The target is an ASCH domain-containing protein from Archaea.

Target sequence: MKKLKFDAKYLSKILSGSKTTTLRLGKKEEYSPGDIVEVYVGNNFIGLAKIKNIKYLKWNELTDDEIKRDGFISKEDLKKDLVQYYGEFPEDAEFTLIEFELI

Starting nanobody, numbered sequentially along the chain: QVQLQESGGGLVQPGGSLRLSCAASGFTISTYSMYWVRQAPEKGLEWVSTITYDNGETYYADSVKGRFTVSRDNAKNTLYLQMNSLKPEDAAQYYCAKGPRSPKGEGPYYRGQGTQVTVSS

Predicted structure:
């Protein structure tokens, strides 16, 4: 079964439902809508999730609604977070937006 | 108050069988997805099996597929895990868990105290 792994700092956002998407650098073709995946936060299993939607987009195409669903107040906060994982990236960097729902 | 009480663990030889039970109180198990997870010493929690609230679909970790069966008895408000063909790597503390609340997904999973499964050697 496929897995989604998250940094430990996202635990409360994922469990509360304030984070229902994850933004991954590059085109991640291994996930498809309808997939059931294991969710790990840190080293701990949290639950199963259904992949609800997959969207490929550029950083400059990200909407405020998508930022909010990713668990962030602003695009600046989200970028600051992503830079910790990926380093600096251009405005047209390609991302995969994965929507998931814990079951 | 929500409570989950696991039982049915014990010592078994490789290839043996055990049936775990999880008695639930304070909520109706048929309205939530229910989970079996396990923890071996010095490891994180590992998913074992799930039965979903809506249609009772069952899911299994690859390591237990074909050997373990999850089920529930809604009249007894009890979750079960039938474990057949047990292996040394199945030895762990087993917990049942209630999934997050559906529409307003607040609060942590509830887990019981667990029940120990030991596979001899």
């Amino acid at each position: 079964m496929k897995k989604l792994k998250f940094d430990a700092k996202y635990l409360s956002k994922i469990l509360s439902g304030s984070k229902t998407t994850t933004l991954r650098l590059g085109k991640k073709e291994e996930y498809s809508p309808g997939d059931i995946v294991e969710v790990y936060v840190g080293n701990n299993f949290i639950g199963l999730a259904k992949i609800k939607n997959i969207k490929y987009l550029k950083w400059n195409e990200l909407t405020d609604d998508e930022i909010k669903r990713d668990g962030f107040i602003s695009k600046e906060d989200l970028k600051k977070d992503l830079v910790q994982y990926y380093g600096e990236f251009p405005e047209d960097a390609e991302f995969t937006l994965i929507e998931f729902e814990l079951i | 108050q929500v409570q989950l009480q696991e039982s049915g663990g014990g010592l078994v030889q490789p290839g043996g069988s055990l049936r775990l039970s999880c008695a639930a109180s304070g909520f109706t198990i048929s309205t939530y997805s229910m989970y079996w997870v396990r923890q071996a010493p010095e490891k994180g929690l590992e998913w074992v099996s799930t039965i979903t609230y809506d249609n009772g679909e069952t899911y299994y970790a690859d390591s237990v597929k074909g050997r373990f069966t999850v089920s529930r008895d809604n009249a007894k408000n009890t979750l079960y895990l039938q474990m057949n063909s047990l292996k040394p790597e199945d030895a762990a503390q087993y917990y049942c868990a209630k999934g997050p609340r559906s529409p307003k997904g607040e609060g942590p999973y509830y887990r019981g105290q667990g029940t120990q499964v030991t596979v001899s050697s």

All structures and binding effects described here are computed predictions, not experimental measurements.

## Trial 1

Q: The starting nanobody is the first reference. Its T52 grazes target I103, and its E106 grazes target L15. What follows from T to E at position 52 and E to V at position 106?

A: Predicted binding is about the same, and the reference stays. E52 packs against target I103 and V106 against target L15, but these closer contacts bring no clear net benefit.

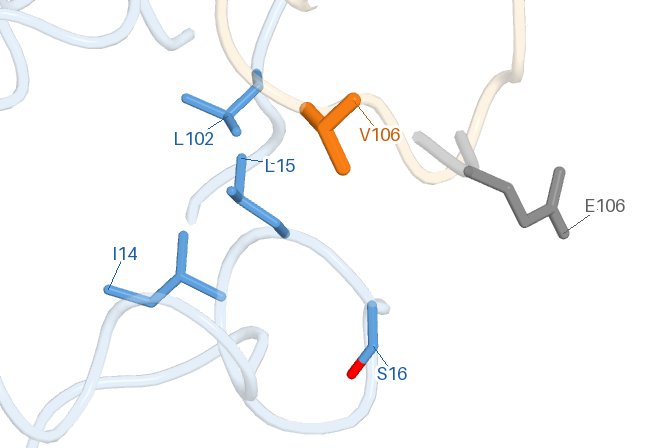
E to V at position 106 near target I14, L15, S16 and L102, with the old binder laid onto the new pose (old side chain gray, new orange, target residues blue). These views use one predicted model apiece and draw its polar contacts as dashes; some don't hold up in repeat predictions, and the text doesn't count them.

## Trial 2

Q: Binder S33 lightly contacts target I103, and binder P100 rests on target L102. What is the effect of S to T at position 33 with P to M at position 100?

A: Predicted binding is weaker, so neither mutation is kept. The variant cannot be placed reliably on the target, leaving no contacts to explain the loss.

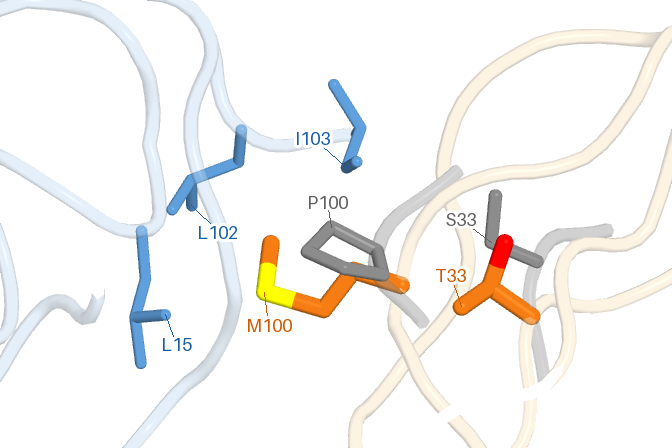
S to T at position 33 and P to M at position 100, with target L15, L102 and I103.

## Trial 3

Q: Binder Y109 lies against target I46. Does Y to F at position 109 make a difference?

A: Predicted binding hardly changes, and the reference stands. F109 contacts target F45 as well as I46, and binder P100 gains target I103. The tyrosine hydroxyl appears dispensable here.

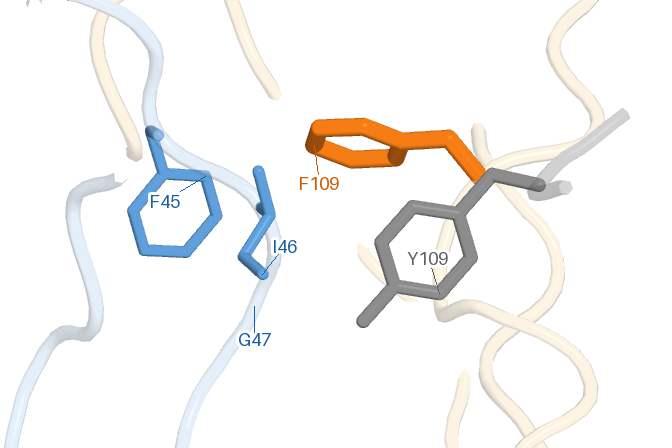
Y to F at position 109, beside target F45, I46 and G47.

## Trial 4

Q: Binder Y35, in CDR1, packs against target F45, G47 and L48 and hydrogen-bonds to the backbone of target L48 and I103. How does Y to W at position 35 fare?

A: Predicted binding is much weaker, and the mutation is dropped. No dependable pose emerges. Tryptophan may be too bulky for this site, and it lacks tyrosine's hydroxyl.

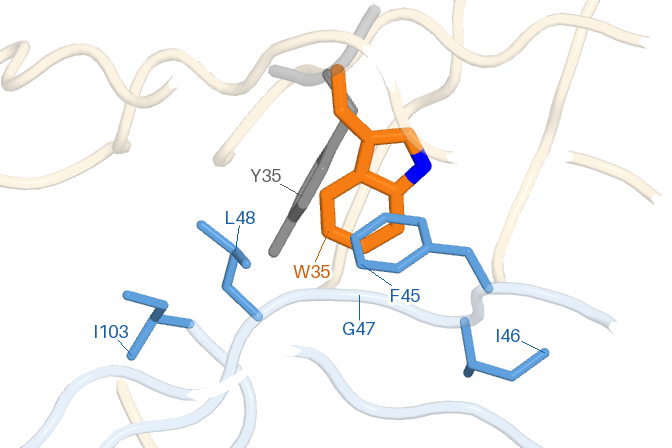
Y to W at position 35, among target F45, I46, G47, L48 and I103.

## Trial 5

Q: In CDR2, binder T50 sits against target L48. What happens with T to W at position 50?

A: Predicted binding is stronger, making this the new reference. W50 spans target F45, G47, L48 and I103. The pose shifts: binder T52, Y53 and Y59 gain packing on target I103, while binder Y35 loses its contacts with target G47 and L48. Broader coverage of this hydrophobic patch probably outweighs the loss.

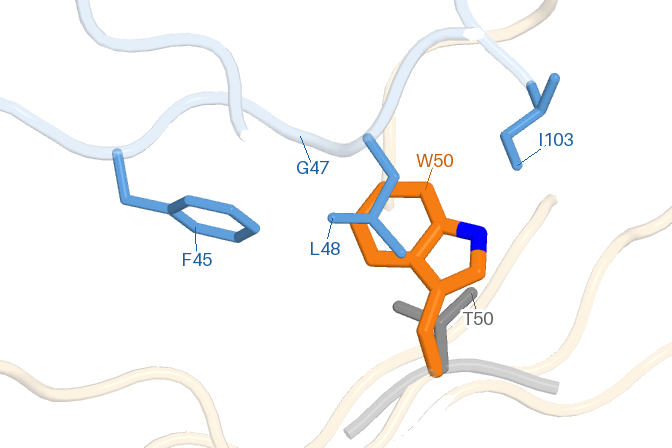
T to W at position 50, with target F45, G47, L48 and I103.

## Trial 6

Q: In CDR3, binder P100 packs against target L102, which binder S102 only brushes. What comes of P to I at position 100 and S to L at position 102?

A: The pair gives much weaker predicted binding and is discarded. I100 packs against target L15 and L102, while binder L102 skims target I14 through G17 and L102. These contacts do not explain the drop, though losing proline's rigidity may unsettle the loop.

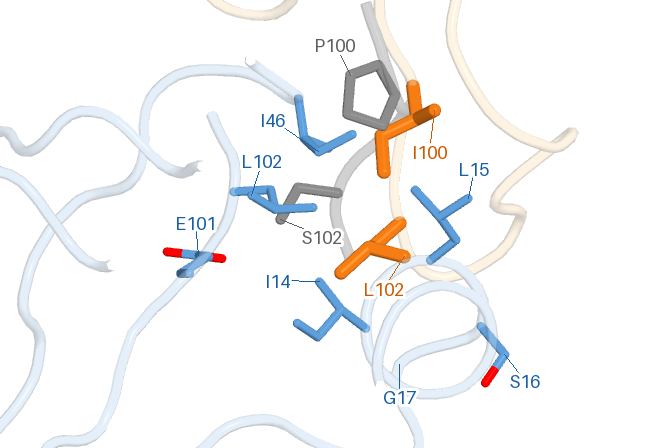
P to I at position 100 and S to L at position 102, near target I14 through G17, I46, E101 and L102.

## Trial 7

Q: Binder W50 covers target F45, G47, L48 and I103, and binder Y109 now rests on target L15. How do W to F at position 50 and Y to M at position 109 compare?

A: Predicted binding is far weaker, so the reference holds. F50 retains only target L48 and I103, and M109 meets target F45. Binder Y35 regains target G47 and its hydrogen bond to L48, but binder S33, T52 and Y53 lose their hold on target I103. That loss may matter, though neither mutation can be blamed alone.

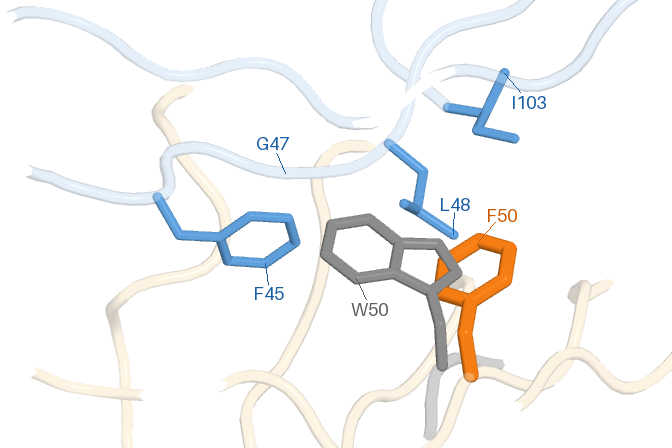
W to F at position 50, with target F45, G47, L48 and I103.

## Trial 8

Q: Binder S33 hydrogen-bonds to the backbone of target I103, and binder E106 grazes target L15 and S16. What about S to F at position 33 with E to T at position 106?

A: Much weaker predicted binding rules the pair out. There is no trustworthy pose, but a phenyl ring cannot hydrogen-bond as serine's hydroxyl does, which may contribute.

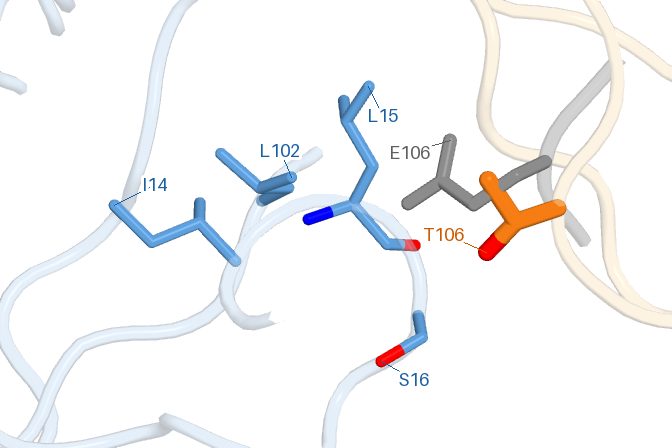
E to T at position 106 near target I14, L15, S16 and L102, with the variant laid onto the earlier design's pose.

## Trial 9

Q: Binder P103 brushes target L15 and S16, while binder Y109 packs against that same L15. What results from P to R at position 103 and Y to F at position 109?

A: Predicted binding stays roughly level, and neither mutation is adopted. R103 finds no lasting partner, and F109 just reaches target I46. The original contacts seem to contribute little in this design.

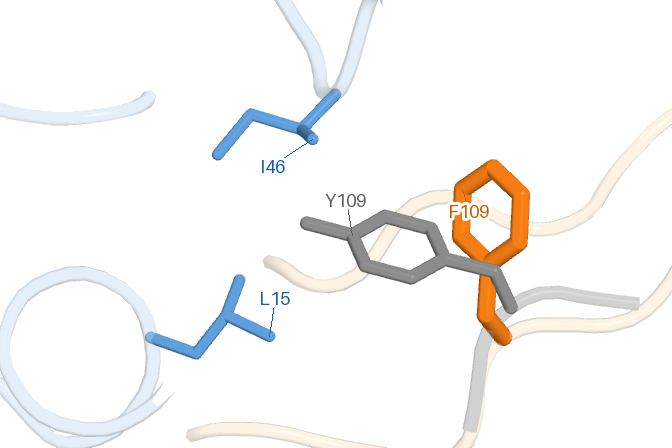
Y to F at position 109, with target L15 and I46.

## Trial 10

Q: Binder Y59, in CDR2, contacts target I36, L48 and I103. What does Y to L at position 59 do?

A: It makes predicted binding stronger and joins the reference. L59 only grazes target I36 and L48, but the pose shifts and binder Y35 recovers its packing on target G47 and L48 and its hydrogen bond to L48. Binder W50 releases target F45 and G47, and binder T52 releases target I103. The smaller side chain may let its neighbours settle more favorably.

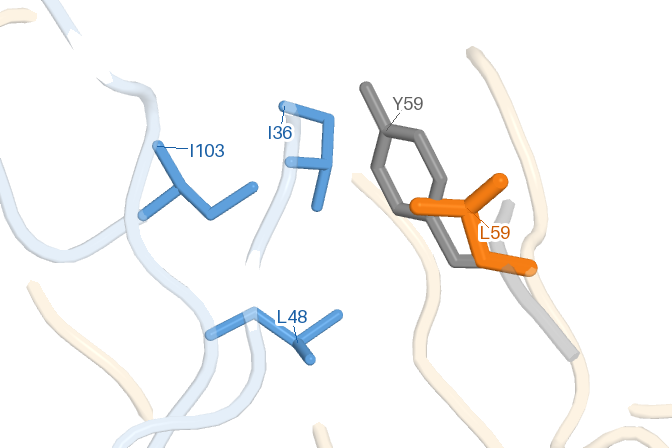
Y to L at position 59, beside target I36, L48 and I103.

## Trial 11

Q: Binder P100 now lies against target L102 and I103. How does P to V at position 100 turn out?

A: Predicted binding is weaker, and proline stays. V100 keeps only target L102, although binder R101 gains a salt bridge to target E101 and packing on target L102 and I103. As with the methionine and isoleucine variants, the loop may miss proline's constrained backbone.

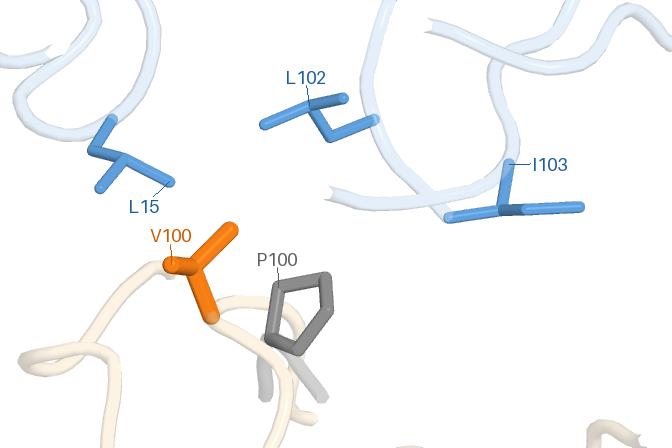
P to V at position 100, with target L15, L102 and I103.

## Trial 12

Q: Binder Y35 again contacts target F45, G47 and L48 and bonds to the target backbone at L48 and I103. What follows from Y to G at position 35?

A: Predicted binding is far weaker, leaving the reference unchanged. G35 makes no stable contact. In a shifted pose, binder W50 gains target F45 and G47 and trades packing on target I103 for a hydrogen bond to its backbone. Binder L45 loses its backbone hydrogen bonds to target N44 and F45. Removing the side chain probably leaves a gap that this rearrangement fills poorly.

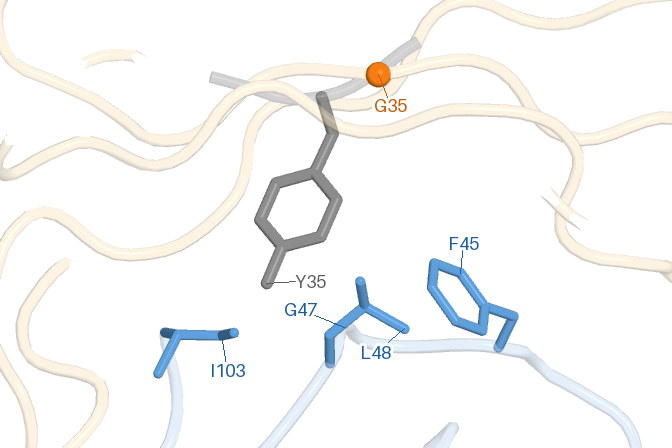
Y to G at position 35, with target F45, G47, L48 and I103.

## Trial 13

Q: Binder Y35 has those same contacts, and binder P108 lightly touches target L15. What is the effect of Y to E at position 35 with P to L at position 108?

A: The variant is set aside with much weaker predicted binding. Its pose is uncertain. Burying a negative charge against hydrophobic target residues could be costly, as could losing the proline.

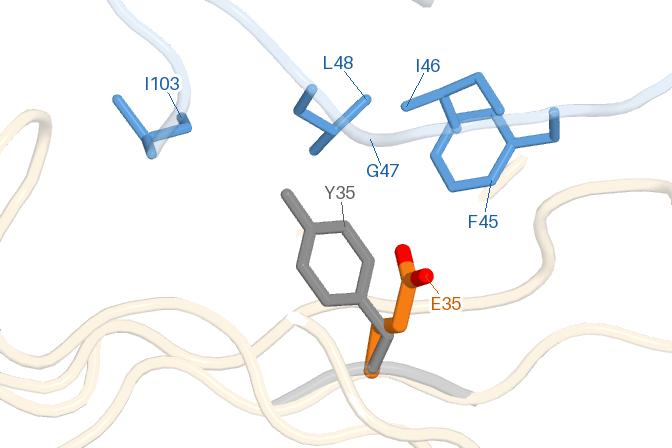
Y to E at position 35 near target F45 through L48 and I103, with the variant laid onto the earlier design's pose.

## Trial 14

Q: Binder W50 rests on target L48 and I103, while binder E106 grazes target L15. How do W to T at position 50 and E to I at position 106 fare?

A: Predicted binding is stronger, and both mutations carry forward. T50 keeps target L48, and I106 packs against target L15 and L102. As the pose shifts, binder W47 gains a backbone hydrogen bond to target Y40, binder Y53 meets target I103 and binder P100 meets target L15. Binder L45 loses its bonds to target N44 and F45. Isoleucine plausibly suits the target leucines better than charged glutamate, but its effect is not isolated.

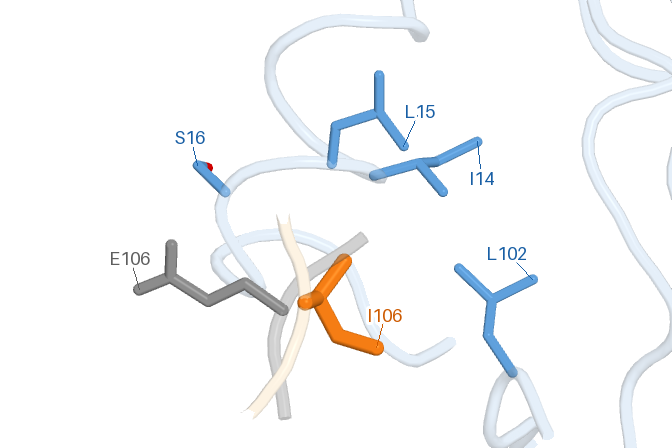
E to I at position 106, near target I14, L15, S16 and L102.

## Trial 15

Q: Binder Y35 still engages target F45, G47, L48 and I103, and binder Y109 lies on target I46. What happens with Y to N at position 35 and Y to L at position 109?

A: With stronger predicted binding, this variant becomes the reference. N35 packs only against target F45, while L109 bridges target L15 and I46. Binder L45 regains its bonds to target N44 and F45, binder D62 bonds to the backbone of target M1, and binder R111 loses a hydrogen bond to target N44. Together, the smaller side chains may seat the framework better.

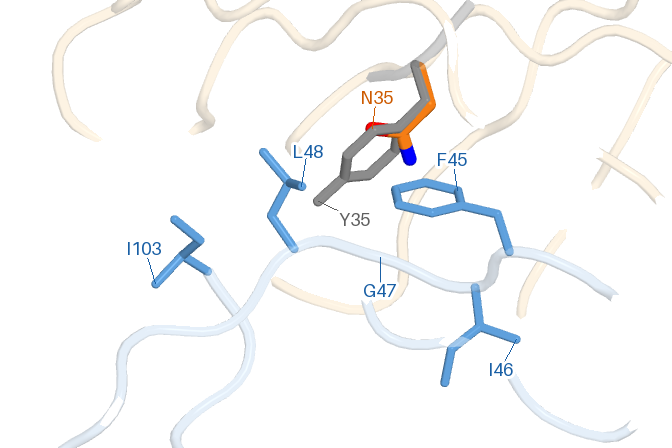
Y to N at position 35, among target F45 through L48 and I103.

## Trial 16

Q: Binder S33 hydrogen-bonds to the backbone of target I103. What does S to G at position 33 do?

A: Predicted binding becomes much weaker, so serine remains. G33 has no persistent contact, and binder L45 loses its bonds to target N44 and F45. The small hydroxyl side chain likely helps hold the wider interface in place.

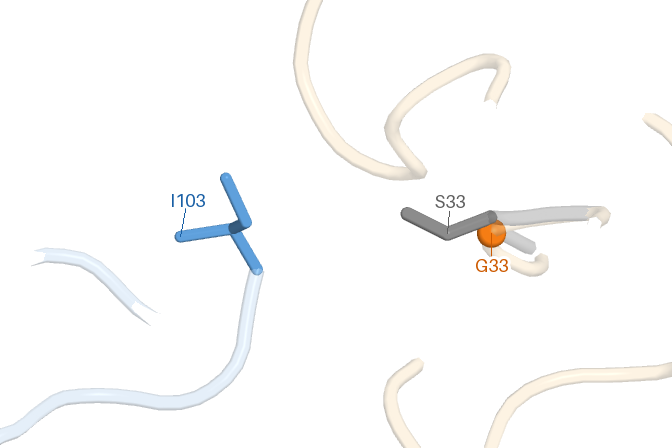
S to G at position 33, beside target I103.

## Trial 17

Q: Binder I106 contacts target L15 and L102, and binder L109 contacts target L15 and I46. What comes of I to G at position 106 with L to Y at position 109?

A: Predicted binding is far weaker, and both are dropped. Y109 keeps the same partners, but G106 merely skims target L15, S16 and G17. Binder R101 loses its salt bridge to target E101, its hydrogen bond to target L102 and its packing on target I103. Isoleucine may brace this loop, although the paired mutation clouds that reading.

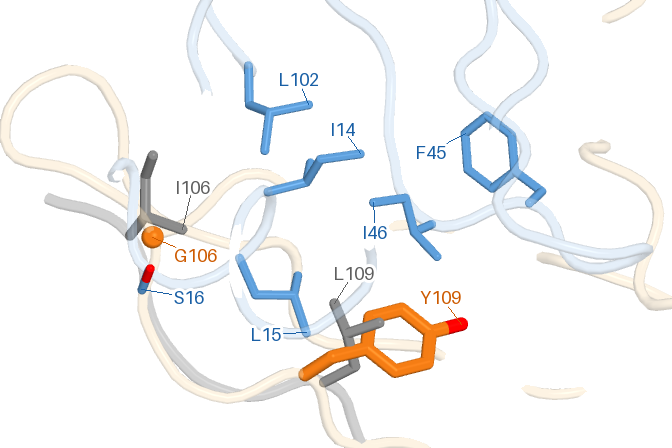
I to G at position 106 and L to Y at position 109, with target I14, L15, S16, F45, I46 and L102.

## Trial 18

Q: Binder T50 and L59 both press against target L48. How do T to R at position 50 and L to I at position 59 turn out?

A: They give much weaker predicted binding and are not retained. The pose moves, and neither new residue holds a contact. Binder S33 and Y53 lose target I103, and binder N35 loses target F45. A long, charged arginine probably fits this hydrophobic patch poorly, though isoleucine may share the blame.

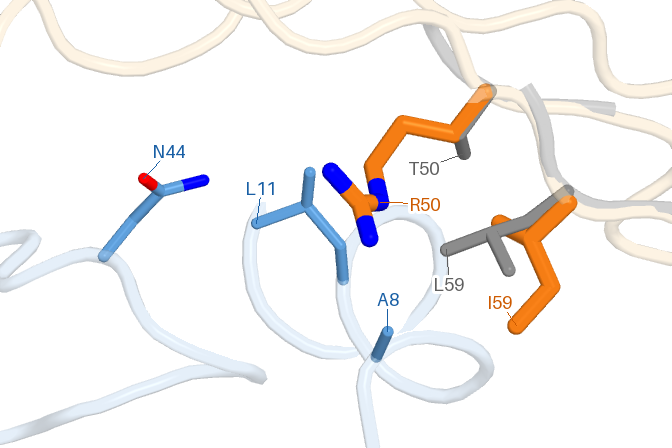
T to R at position 50 and L to I at position 59, with target A8, L11 and N44 and the old binder laid onto the new pose.

## Trial 19

Q: Binder G107 brushes target L15, while binder L109 spans target L15 and I46. What results from G to M at position 107 and L to F at position 109?

A: Predicted binding is weaker, and the reference stands. M107 has no consistent partner, and F109 keeps only target I46. Binder S33 and Y53 lose target I103, and binder R101 loses its hydrogen bond to target L102. Added bulk at either position may disturb how CDR3 sits.

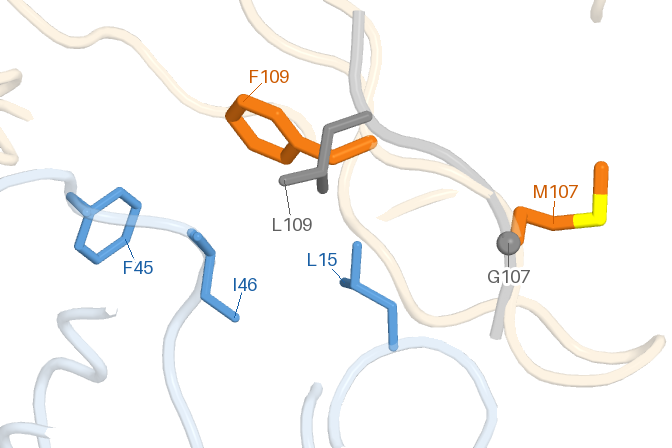
G to M at position 107 and L to F at position 109, with target L15, F45 and I46.

## The final design

The best design comes from trial 15, with far stronger predicted binding than the start and a confidently modelled interface. It carries Y to N at position 35, Y to L at position 59, E to I at position 106 and Y to L at position 109. Position 50 is back to threonine.

Final sequence: QVQLQESGGGLVQPGGSLRLSCAASGFTISTYSMNWVRQAPEKGLEWVSTITYDNGETLYADSVKGRFTVSRDNAKNTLYLQMNSLKPEDAAQYYCAKGPRSPKGIGPLYRGQGTQVTVSS

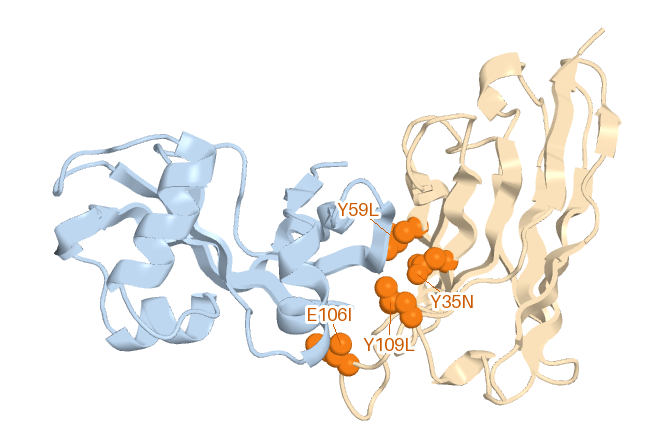
The whole final complex, with the target pale blue, the binder pale orange and side chains that differ from the start as orange spheres.

## What this target wants

The predictions favor aliphatic CDR3 side chains over target L15, I46 and L102: proline at binder position 100, isoleucine at 106 and leucine at 109. Beside them, binder R101 pairs with target E101. Binder N35, V37, W47, T50 and L59 cover the patch around target F45 and L48, while binder Y53 rests on target I103.

They also favor serine at binder position 33, bonded to the backbone of target I103, and backbone hydrogen bonds from binder L45 to target N43 through F45. The preferred size at binder positions 35 and 50 depends on context: asparagine and threonine each enter alongside another mutation, and tryptophan at 50 helps in an earlier setting.

The predictions disfavor glycine at binder position 33 or 35, tryptophan at 35 and replacing P100. Paired mutations also caution, less directly, against larger residues at 33, charge at 35 or 50, and glycine at 106.